# Side-chain choices in a minibinder against aldose 1-epimerase

The surface that this binder covered on a Bacteroidota aldose 1-epimerase consisted of loops and stretches of strand, where hydrophobic side chains lay among charged and polar ones. Every structure and binding effect described here was computed, and none was measured.

Target sequence: MYQHQISPFGKWEKHTLSSPDGKNRLELVPGHGACVLDLVFEGISILDGYQTPQEMDSNRWSKNVVLFPFPNRLEDGTYEWDGQSYQFPINDPATNNALHGFGAKEPMRITQVELSPEGATIGCEYQNAGDNPAYPFPFTFNIQFSIDQRNQLTVLMAFQNDGEQDIPVGFGWHPYFNLGEKVDQLELQFPPCELVAIDQRMLPNGKRYDYDQFAELKTLGGTTLDNCFALRDDRVEASVYVHGEKGKMRYWQETGDNKYNFLQVFTPPYRTAIALEPMTCNVNAFNNGDGLIRLGSLESVDARFGVRFTLP

Starting binder, 64 residues: KITREELEAMSLDELMQAWYFNLFVAKGDLSPDDDFDFKTDNPVFVFEESEREGLIEAAMRFQQ

Folding the sequences together gives this model.
Amino acid sequence: MYQHQISPFGKWEKHTLSSPDGKNRLELVPGHGACVLDLVFEGISILDGYQTPQEMDSNRWSKNVVLFPFPNRLEDGTYEWDGQSYQFPINDPATNNALHGFGAKEPMRITQVELSPEGATIGCEYQNAGDNPAYPFPFTFNIQFSIDQRNQLTVLMAFQNDGEQDIPVGFGWHPYFNLGEKVDQLELQFPPCELVAIDQRMLPNGKRYDYDQFAELKTLGGTTLDNCFALRDDRVEASVYVHGEKGKMRYWQETGDNKYNFLQVFTPPYRTAIALEPMTCNVNAFNNGDGLIRLGSLESVDARFGVRFTLP
Amino acid sequence: KITREELEAMSLDELMQAWYFNLFVAKGDLSPDDDFDFKTDNPVFVFEESEREGLIEAAMRFQQ
Repeated sequence: MYQHQISPFGKWEKHTLSSPDGKNRLELVPGHGACVLDLVFEGISILDGYQTPQEMDSNRWSKNVVLFPFPNRLEDGTYEWDGQSYQFPINDPATNNALHGFGAKEPMRITQVELSPEGATIGCEYQNAGDNPAYPFPFTFNIQFSIDQRNQLTVLMAFQNDGEQDIPVGFGWHPYFNLGEKVDQLELQFPPCELVAIDQRMLPNGKRYDYDQFAELKTLGGTTLDNCFALRDDRVEASVYVHGEKGKMRYWQETGDNKYNFLQVFTPPYRTAIALEPMTCNVNAFNNGDGLIRLGSLESVDARFGVRFTLP
Repeated sequence: KITREELEAMSLDELMQAWYFNLFVAKGDLSPDDDFDFKTDNPVFVFEESEREGLIEAAMRFQQ
């Protein structure tokens, strides 16, 4: 029987879902945006997560955090919606942009814990009353994490408009994967797609280019990635394969209407982890409309992504 | 620190690498003294020559 344990993590509670032998585990902090601290399969940690409450509180690198109501950058932190102008705080001052919305630090309540011999599920919920001047629209965000004996993590995110007017919506996740070596030695594969071109402020410049450099599995080498990719896959899902010393990982995300049609791939400068970020929309979508969800009163959208890990 | 004259002398690829390193220094994610070498062997960042001046200005500003 899988187990659910609660332990201190600074002023927060760390929730652990684990197999009886402790070899399959998920650790998260619902009280801090449902931030995921660790993912362990076959006794092997494959996630680069915060090690201390102080690191988590800093939000440095946005490790394994939710991204809502928009992923990535919003130009000057401003957007217009249905004739009104709004302003998010500038939390990326180097480029003068707002980055990753505000969900990553919001306390969430647990709505579900299901345990079985084969796996575990935890659901977390955040309700917003519409009292944020940057995004004065009431909504409910749900995130559900499921792990199983097949070394799989599945994450379901759902966003519901609790208000009476249409609202702009985007969401994603920012997982960092550590397969036990410098990323230079990892092998990477993801399908042919379009690279979203950016300017010196890390914002889309209106151009896209065909990109197939990792259409077949190959070593990353010295490649630096910090790019949004628009997926062309068959409208069901897209997969990314990462092979390293620790083992092999298949990452997948749903694609199609109101699903994760964008993928950010990021190799941070310390080069021991790779971020694979499902995103429902392009960078700056509240301004350029690319992939932006217009969500009507009481409507809800959802999307799934996940990983499966196998030994070498 | 890289001077403006040095940035103006760079190829577009070299300028892109300098811009990206300086961006991370400005974000507080790297120190100016870090010895990390950004490798861009696969040119995922695509900039046109018309963007050169903007890259120089950004790289200079990130050092301040």

The binder's second helix set Trp19 and Leu23 against target Met202, and its Tyr20 hydrogen-bonded to target Asp226. A long binder loop ran across the surface into the third helix, which lay beside target Gln200. Each trial tested one binder mutation against the baseline, the best design up to that point.

## The long loop

Trial 1, V44M, replaced a valine that touched target Leu195, Tyr211, Leu225 and Asn227. The prediction flagged it as possibly neutral for affinity. Methionine kept only the Leu225 contact and a backbone hydrogen bond to Asn227, suggesting that the other packing was dispensable.

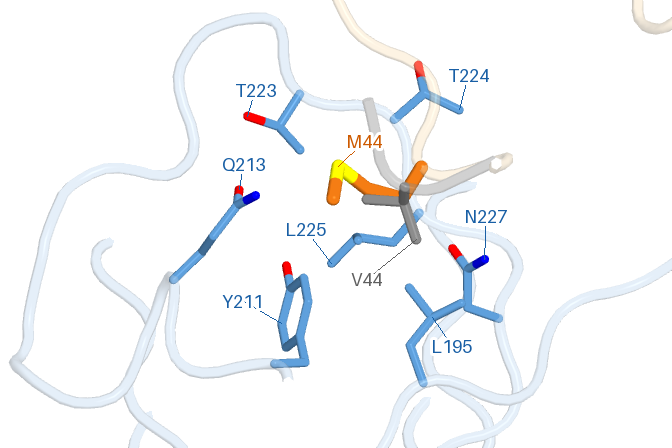
V44M near target Leu195, Tyr211, Leu225 and Asn227, with the old side chain gray, the new one orange and target residues blue. These views use one predicted model apiece and draw its polar contacts as dashes; a bond that most other predictions lack is treated as absent in the text.

Trial 2, K39N, changed a lysine resting on target Gly222. The modelled interface was likely as good as the baseline's. Asparagine touched both Gly222 and target Thr223, and the charge seemed unimportant.

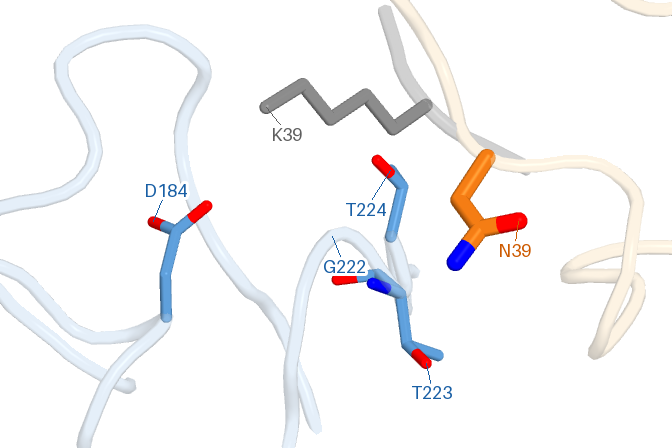
K39N beside target Gly222 and Thr223.

Trial 3, V46I, enlarged a valine lying against target Tyr209. Predicted binding held. Isoleucine also reached target Leu195, but a salt bridge and a hydrogen bond disappeared elsewhere, perhaps offsetting the extra packing.

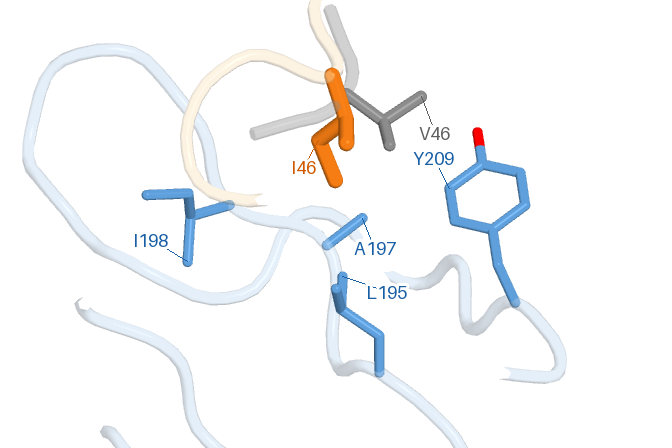
V46I with target Leu195 and Tyr209.

## The third helix and the residues leading into it

Trial 4, A58L, replaced an alanine that sat against target Gln200. In the model, this binder gripped the target less well. Leucine still touched Gln200, so its bulk may have been awkward where the helix approached the target.

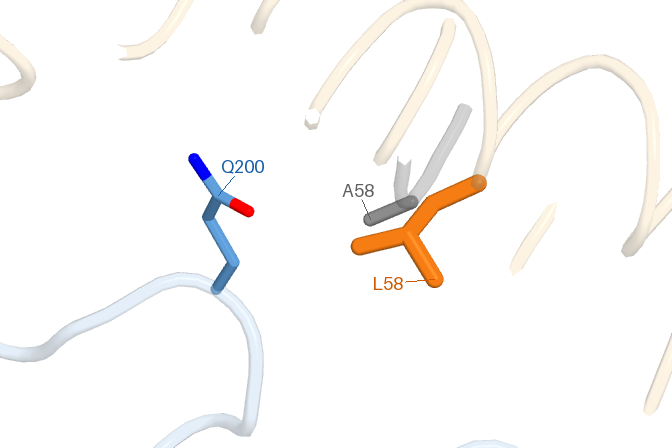
A58L next to target Gln200.

Trial 5, L55P, changed a leucine that only grazed target Gln200. The result was a decline in predicted binding. Proline made fuller contact with Gln200, but two salt bridges were lost elsewhere. Proline lacks the backbone amide hydrogen that helices use for bonding, so it may have distorted this one.

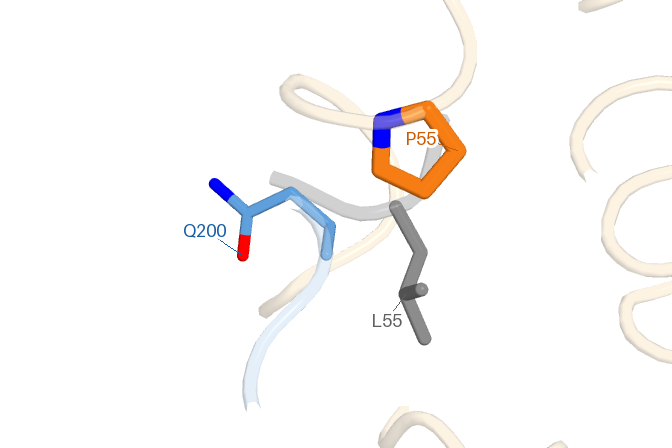
L55P beside target Gln200.

Trial 6, E48W, replaced a loop glutamate that formed a salt bridge with target Lys207. Computed binding moved downward. Tryptophan merely brushed target Tyr209, probably a poor exchange for the charge pair.

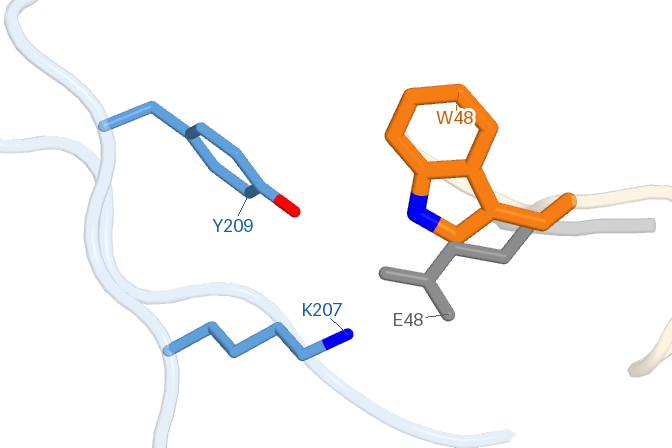
E48W with target Lys207 and Tyr209.

Trial 7, E51Q, altered a helix glutamate in marginal contact with target Ile198 and Asn205. The prediction flagged a possible affinity gain. Glutamine hydrogen-bonded to the backbone of Ile198, and binder Glu48 gained a hydrogen bond to target Tyr209. An amide can donate a hydrogen bond to a backbone carbonyl, whereas a charged carboxylate cannot, which may explain the gain. E51Q joined the baseline.

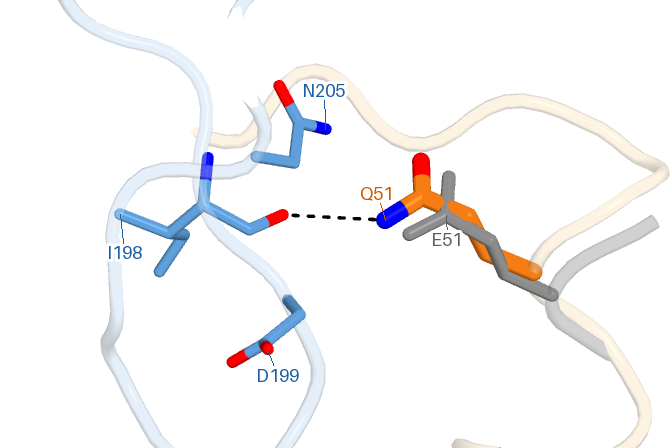
E51Q near target Ile198, Asp199 and Asn205.

Trial 8, F47E, replaced a loop phenylalanine lying on target Ile198 and Asp199. The modelled interface was likely worse than the baseline's. Glutamate found no stable contact, and the new hydrogen bond from binder Gln51 vanished. Lost ring packing was a plausible cause, perhaps with repulsion from Asp199.

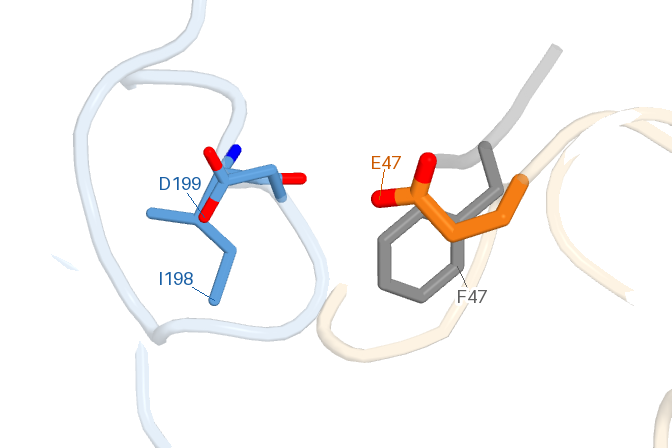
F47E beside target Ile198 and Asp199.

## Along the loop's backbone and flanks

Trial 9, D41K, reversed the charge of an aspartate that had no lasting target contact. Predicted binding improved. The backbones of binder Lys41, Asn42 and Val44 all gained hydrogen bonds to target Thr224, although binder Phe36 and Phe38 lost some packing. The benefit probably came from how the loop settled, and need not have come from the charge directly. The baseline became E51Q/D41K.

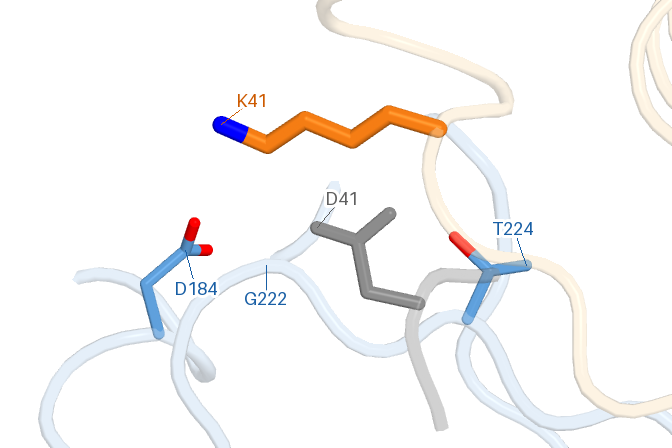
D41K near target Asp184, Gly222 and Thr224, with the old binder laid onto the new pose.

Trial 10, E48Y, changed the glutamate that now engaged both target Lys207 and Tyr209. This binder was predicted to grip far less well. Tyrosine kept a hydrogen bond to Tyr209, but the salt bridge went, along with two of the loop's bonds to target Thr224. As with tryptophan, a ring apparently could not replace the negative charge.

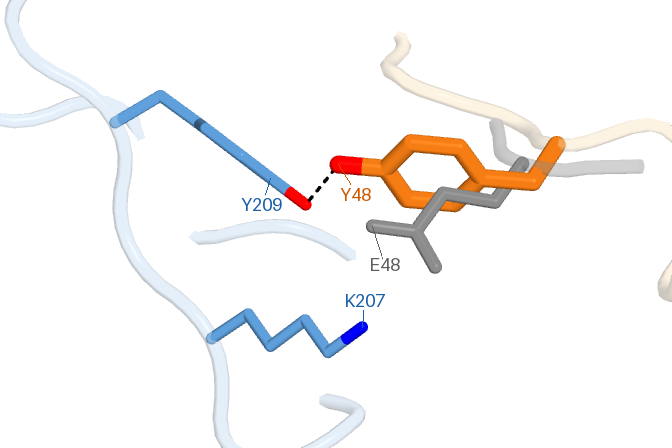
E48Y with target Lys207 and Tyr209.

Trial 11, L30F, replaced a leucine resting on target Pro269. It brought no real shift in computed binding. Phenylalanine met the same proline, suggesting that either hydrophobic side chain would serve.

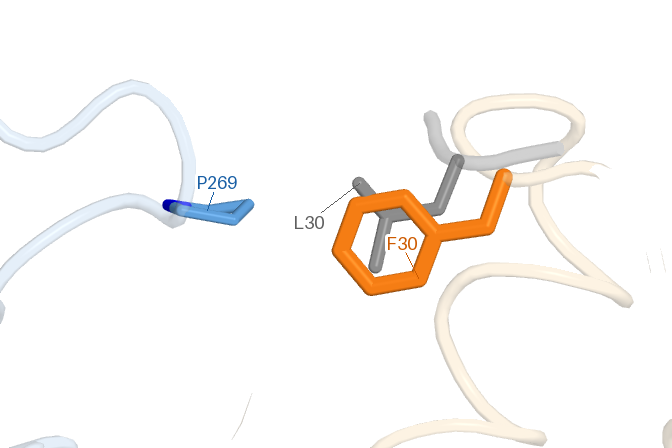
L30F beside target Pro269.

Trial 12, T40G, removed a threonine side chain that scarcely reached target Thr224. Predicted binding fell. Glycine skimmed target Gly222, and binder Lys41 lost its backbone bond to Thr224. The added flexibility may have loosened the loop.

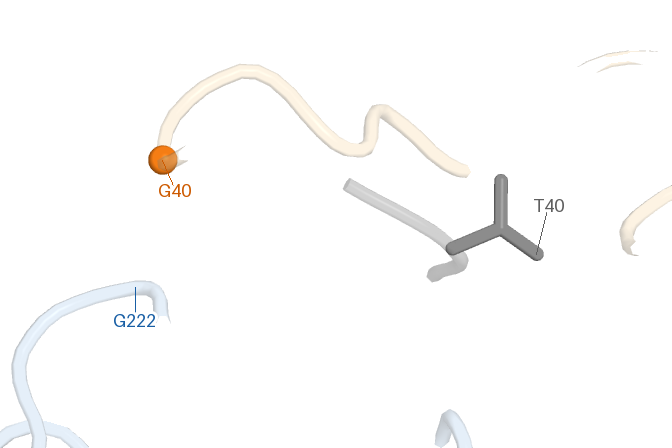
T40G near target Gly222, with the old binder laid onto the new pose.

Trial 13, F45Y, added a hydroxyl to a ring nestled against target Ile198, Met202 and Asp226. The prediction flagged a possible affinity loss. Tyrosine hydrogen-bonded to the backbone of Asp226 but left Met202, and the bond from binder Lys41 to target Thr224 broke. Accommodating the hydroxyl may have cost more than its bond returned.

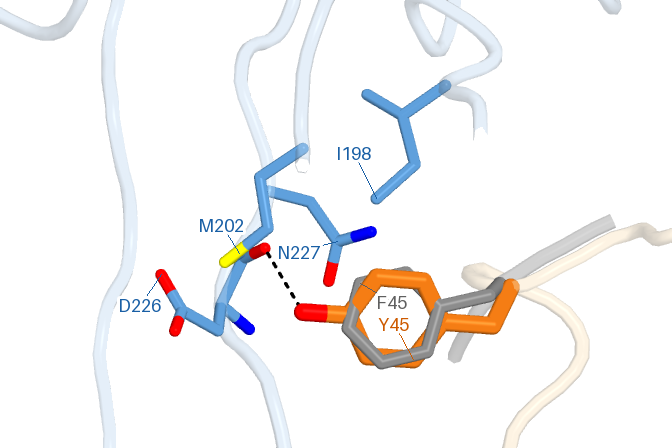
F45Y among target Ile198, Met202 and Asp226.

Trial 14, F47H, exchanged the phenylalanine on target Ile198 and Asp199 for a smaller, more polar ring. The modelled interface was likely far worse than the baseline's. Histidine hardly touched either residue, and three loop hydrogen bonds to target Thor224 were lost. Together with F47E, this suggested that phenylalanine's hydrophobic face helped anchor the loop.

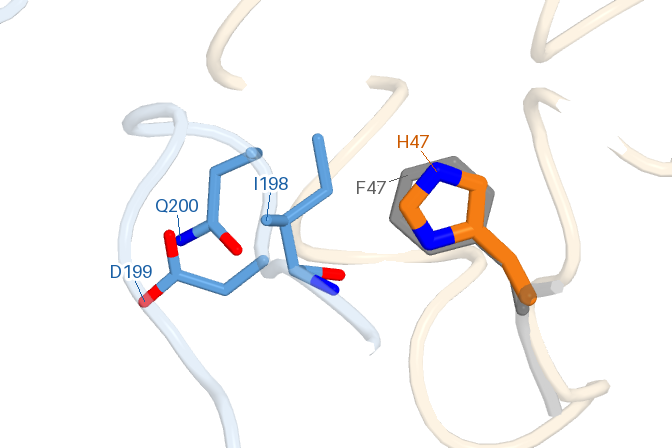
F47H near target Ile198, Asp199 and Gln200.

## The helix faces and the loop between them

Trial 15, A58N, put a polar side chain in place of the alanine against target Gln200. Predicted binding worsened. Asparagine kept that contact and added a hydrogen bond to the Gln200 backbone, so the contacts did not explain the loss. Since leucine also fared worse, the position may favor a small residue.

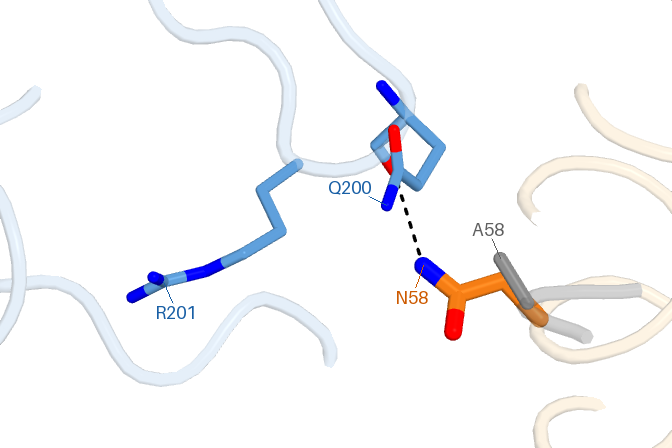
A58N beside target Gln200 and Arg201.

Trial 16, F24L, changed a second-helix phenylalanine that touched target Trp61, Phe266 and Pro269. In the model, this binder gripped the target better. Leucine only grazed Pro269, while binder Phe36 regained contact with that proline and binder Asp29 lost its salt bridge to target Arg60. These contacts offered no clear explanation, though the smaller residue may have eased crowding. F24L was carried forward.

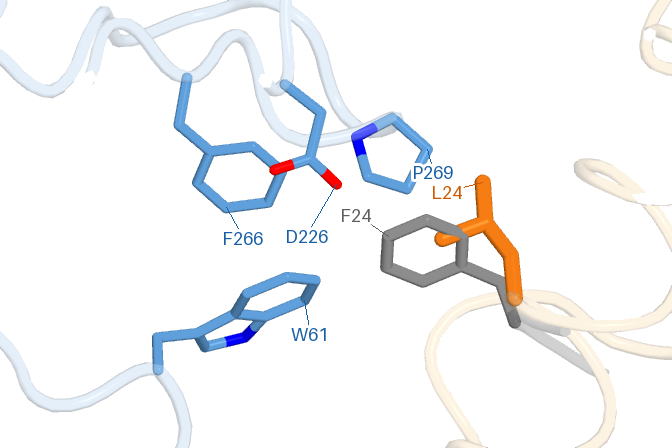
F24L with target Trp61, Phe266 and Pro269.

Trial 17, V44I, enlarged the valine that now touched target Leu225 and shared a backbone hydrogen bond with target Thr224. The mutation left predicted binding about where it was. Isoleucine kept both interactions and also reached target Leu195, Tyr211, Asn227 and Phe229. As with methionine, the extent of packing here seemed to matter little, and valine stayed.

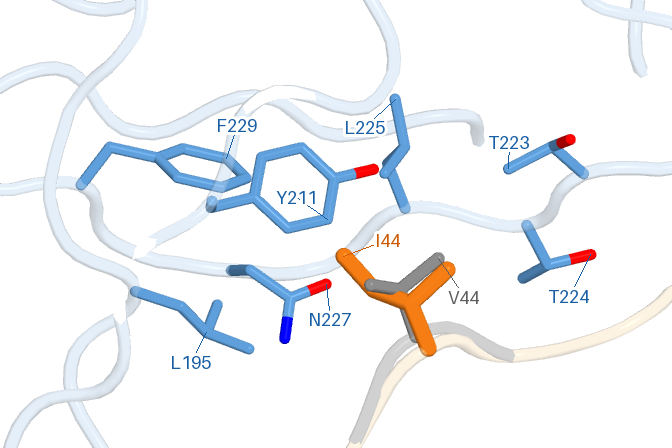
V44I among target Leu195, Tyr211, Thr224, Leu225, Asn227 and Phe229.

## The interface as a whole

The best design carried F24L/D41K/E51Q. It was predicted to bind far better than the start, and its interface was modelled with confidence.

Final sequence: KITREELEAMSLDELMQAWYFNLLVAKGDLSPDDDFDFKTKNPVFVFEESQREGLIEAAMRFQQ

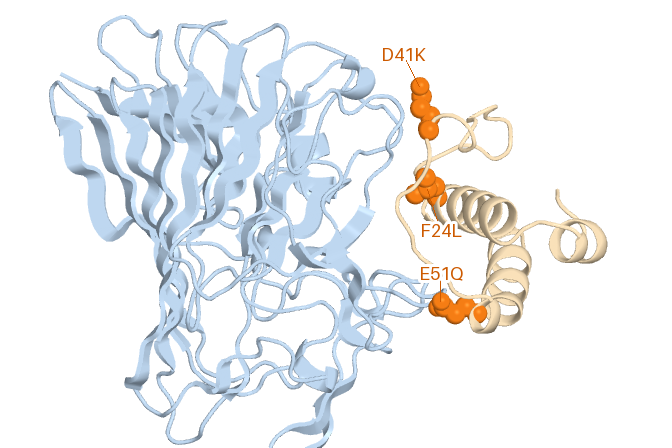
The final complex, with the target pale blue, the binder pale orange and the side chains changed by F24L/D41K/E51Q as orange spheres.

Against this target, the predictions favored a binder loop whose backbone at positions 41, 42 and 44 bonded to target Thr224. Lysine was preferred to aspartate at 41, and in the final model it also paired with target Asp184, despite lying near the positive target Arg271. Further along, the predictions favored phenylalanines at binder positions 45 and 47 against target Ile198, glutamate at 48 for target Lys207, and glutamine at 51 for the Ile198 backbone. On the helices, leucine was preferred at 24 and alanine at 58. Binder Trp19, Tyr20 and Leu23 kept their contacts but were never varied, while positions 30, 39, 44 and 46 tolerated the substitutions tried.

In the binder, the predictions argued against glycine at 40, tyrosine at 45, polar or charged residues at 47, aromatic rings at 48, proline at 55 and larger side chains at 58. They did not reliably reward an added contact, so each gain should be weighed against what the rest of the interface gives up.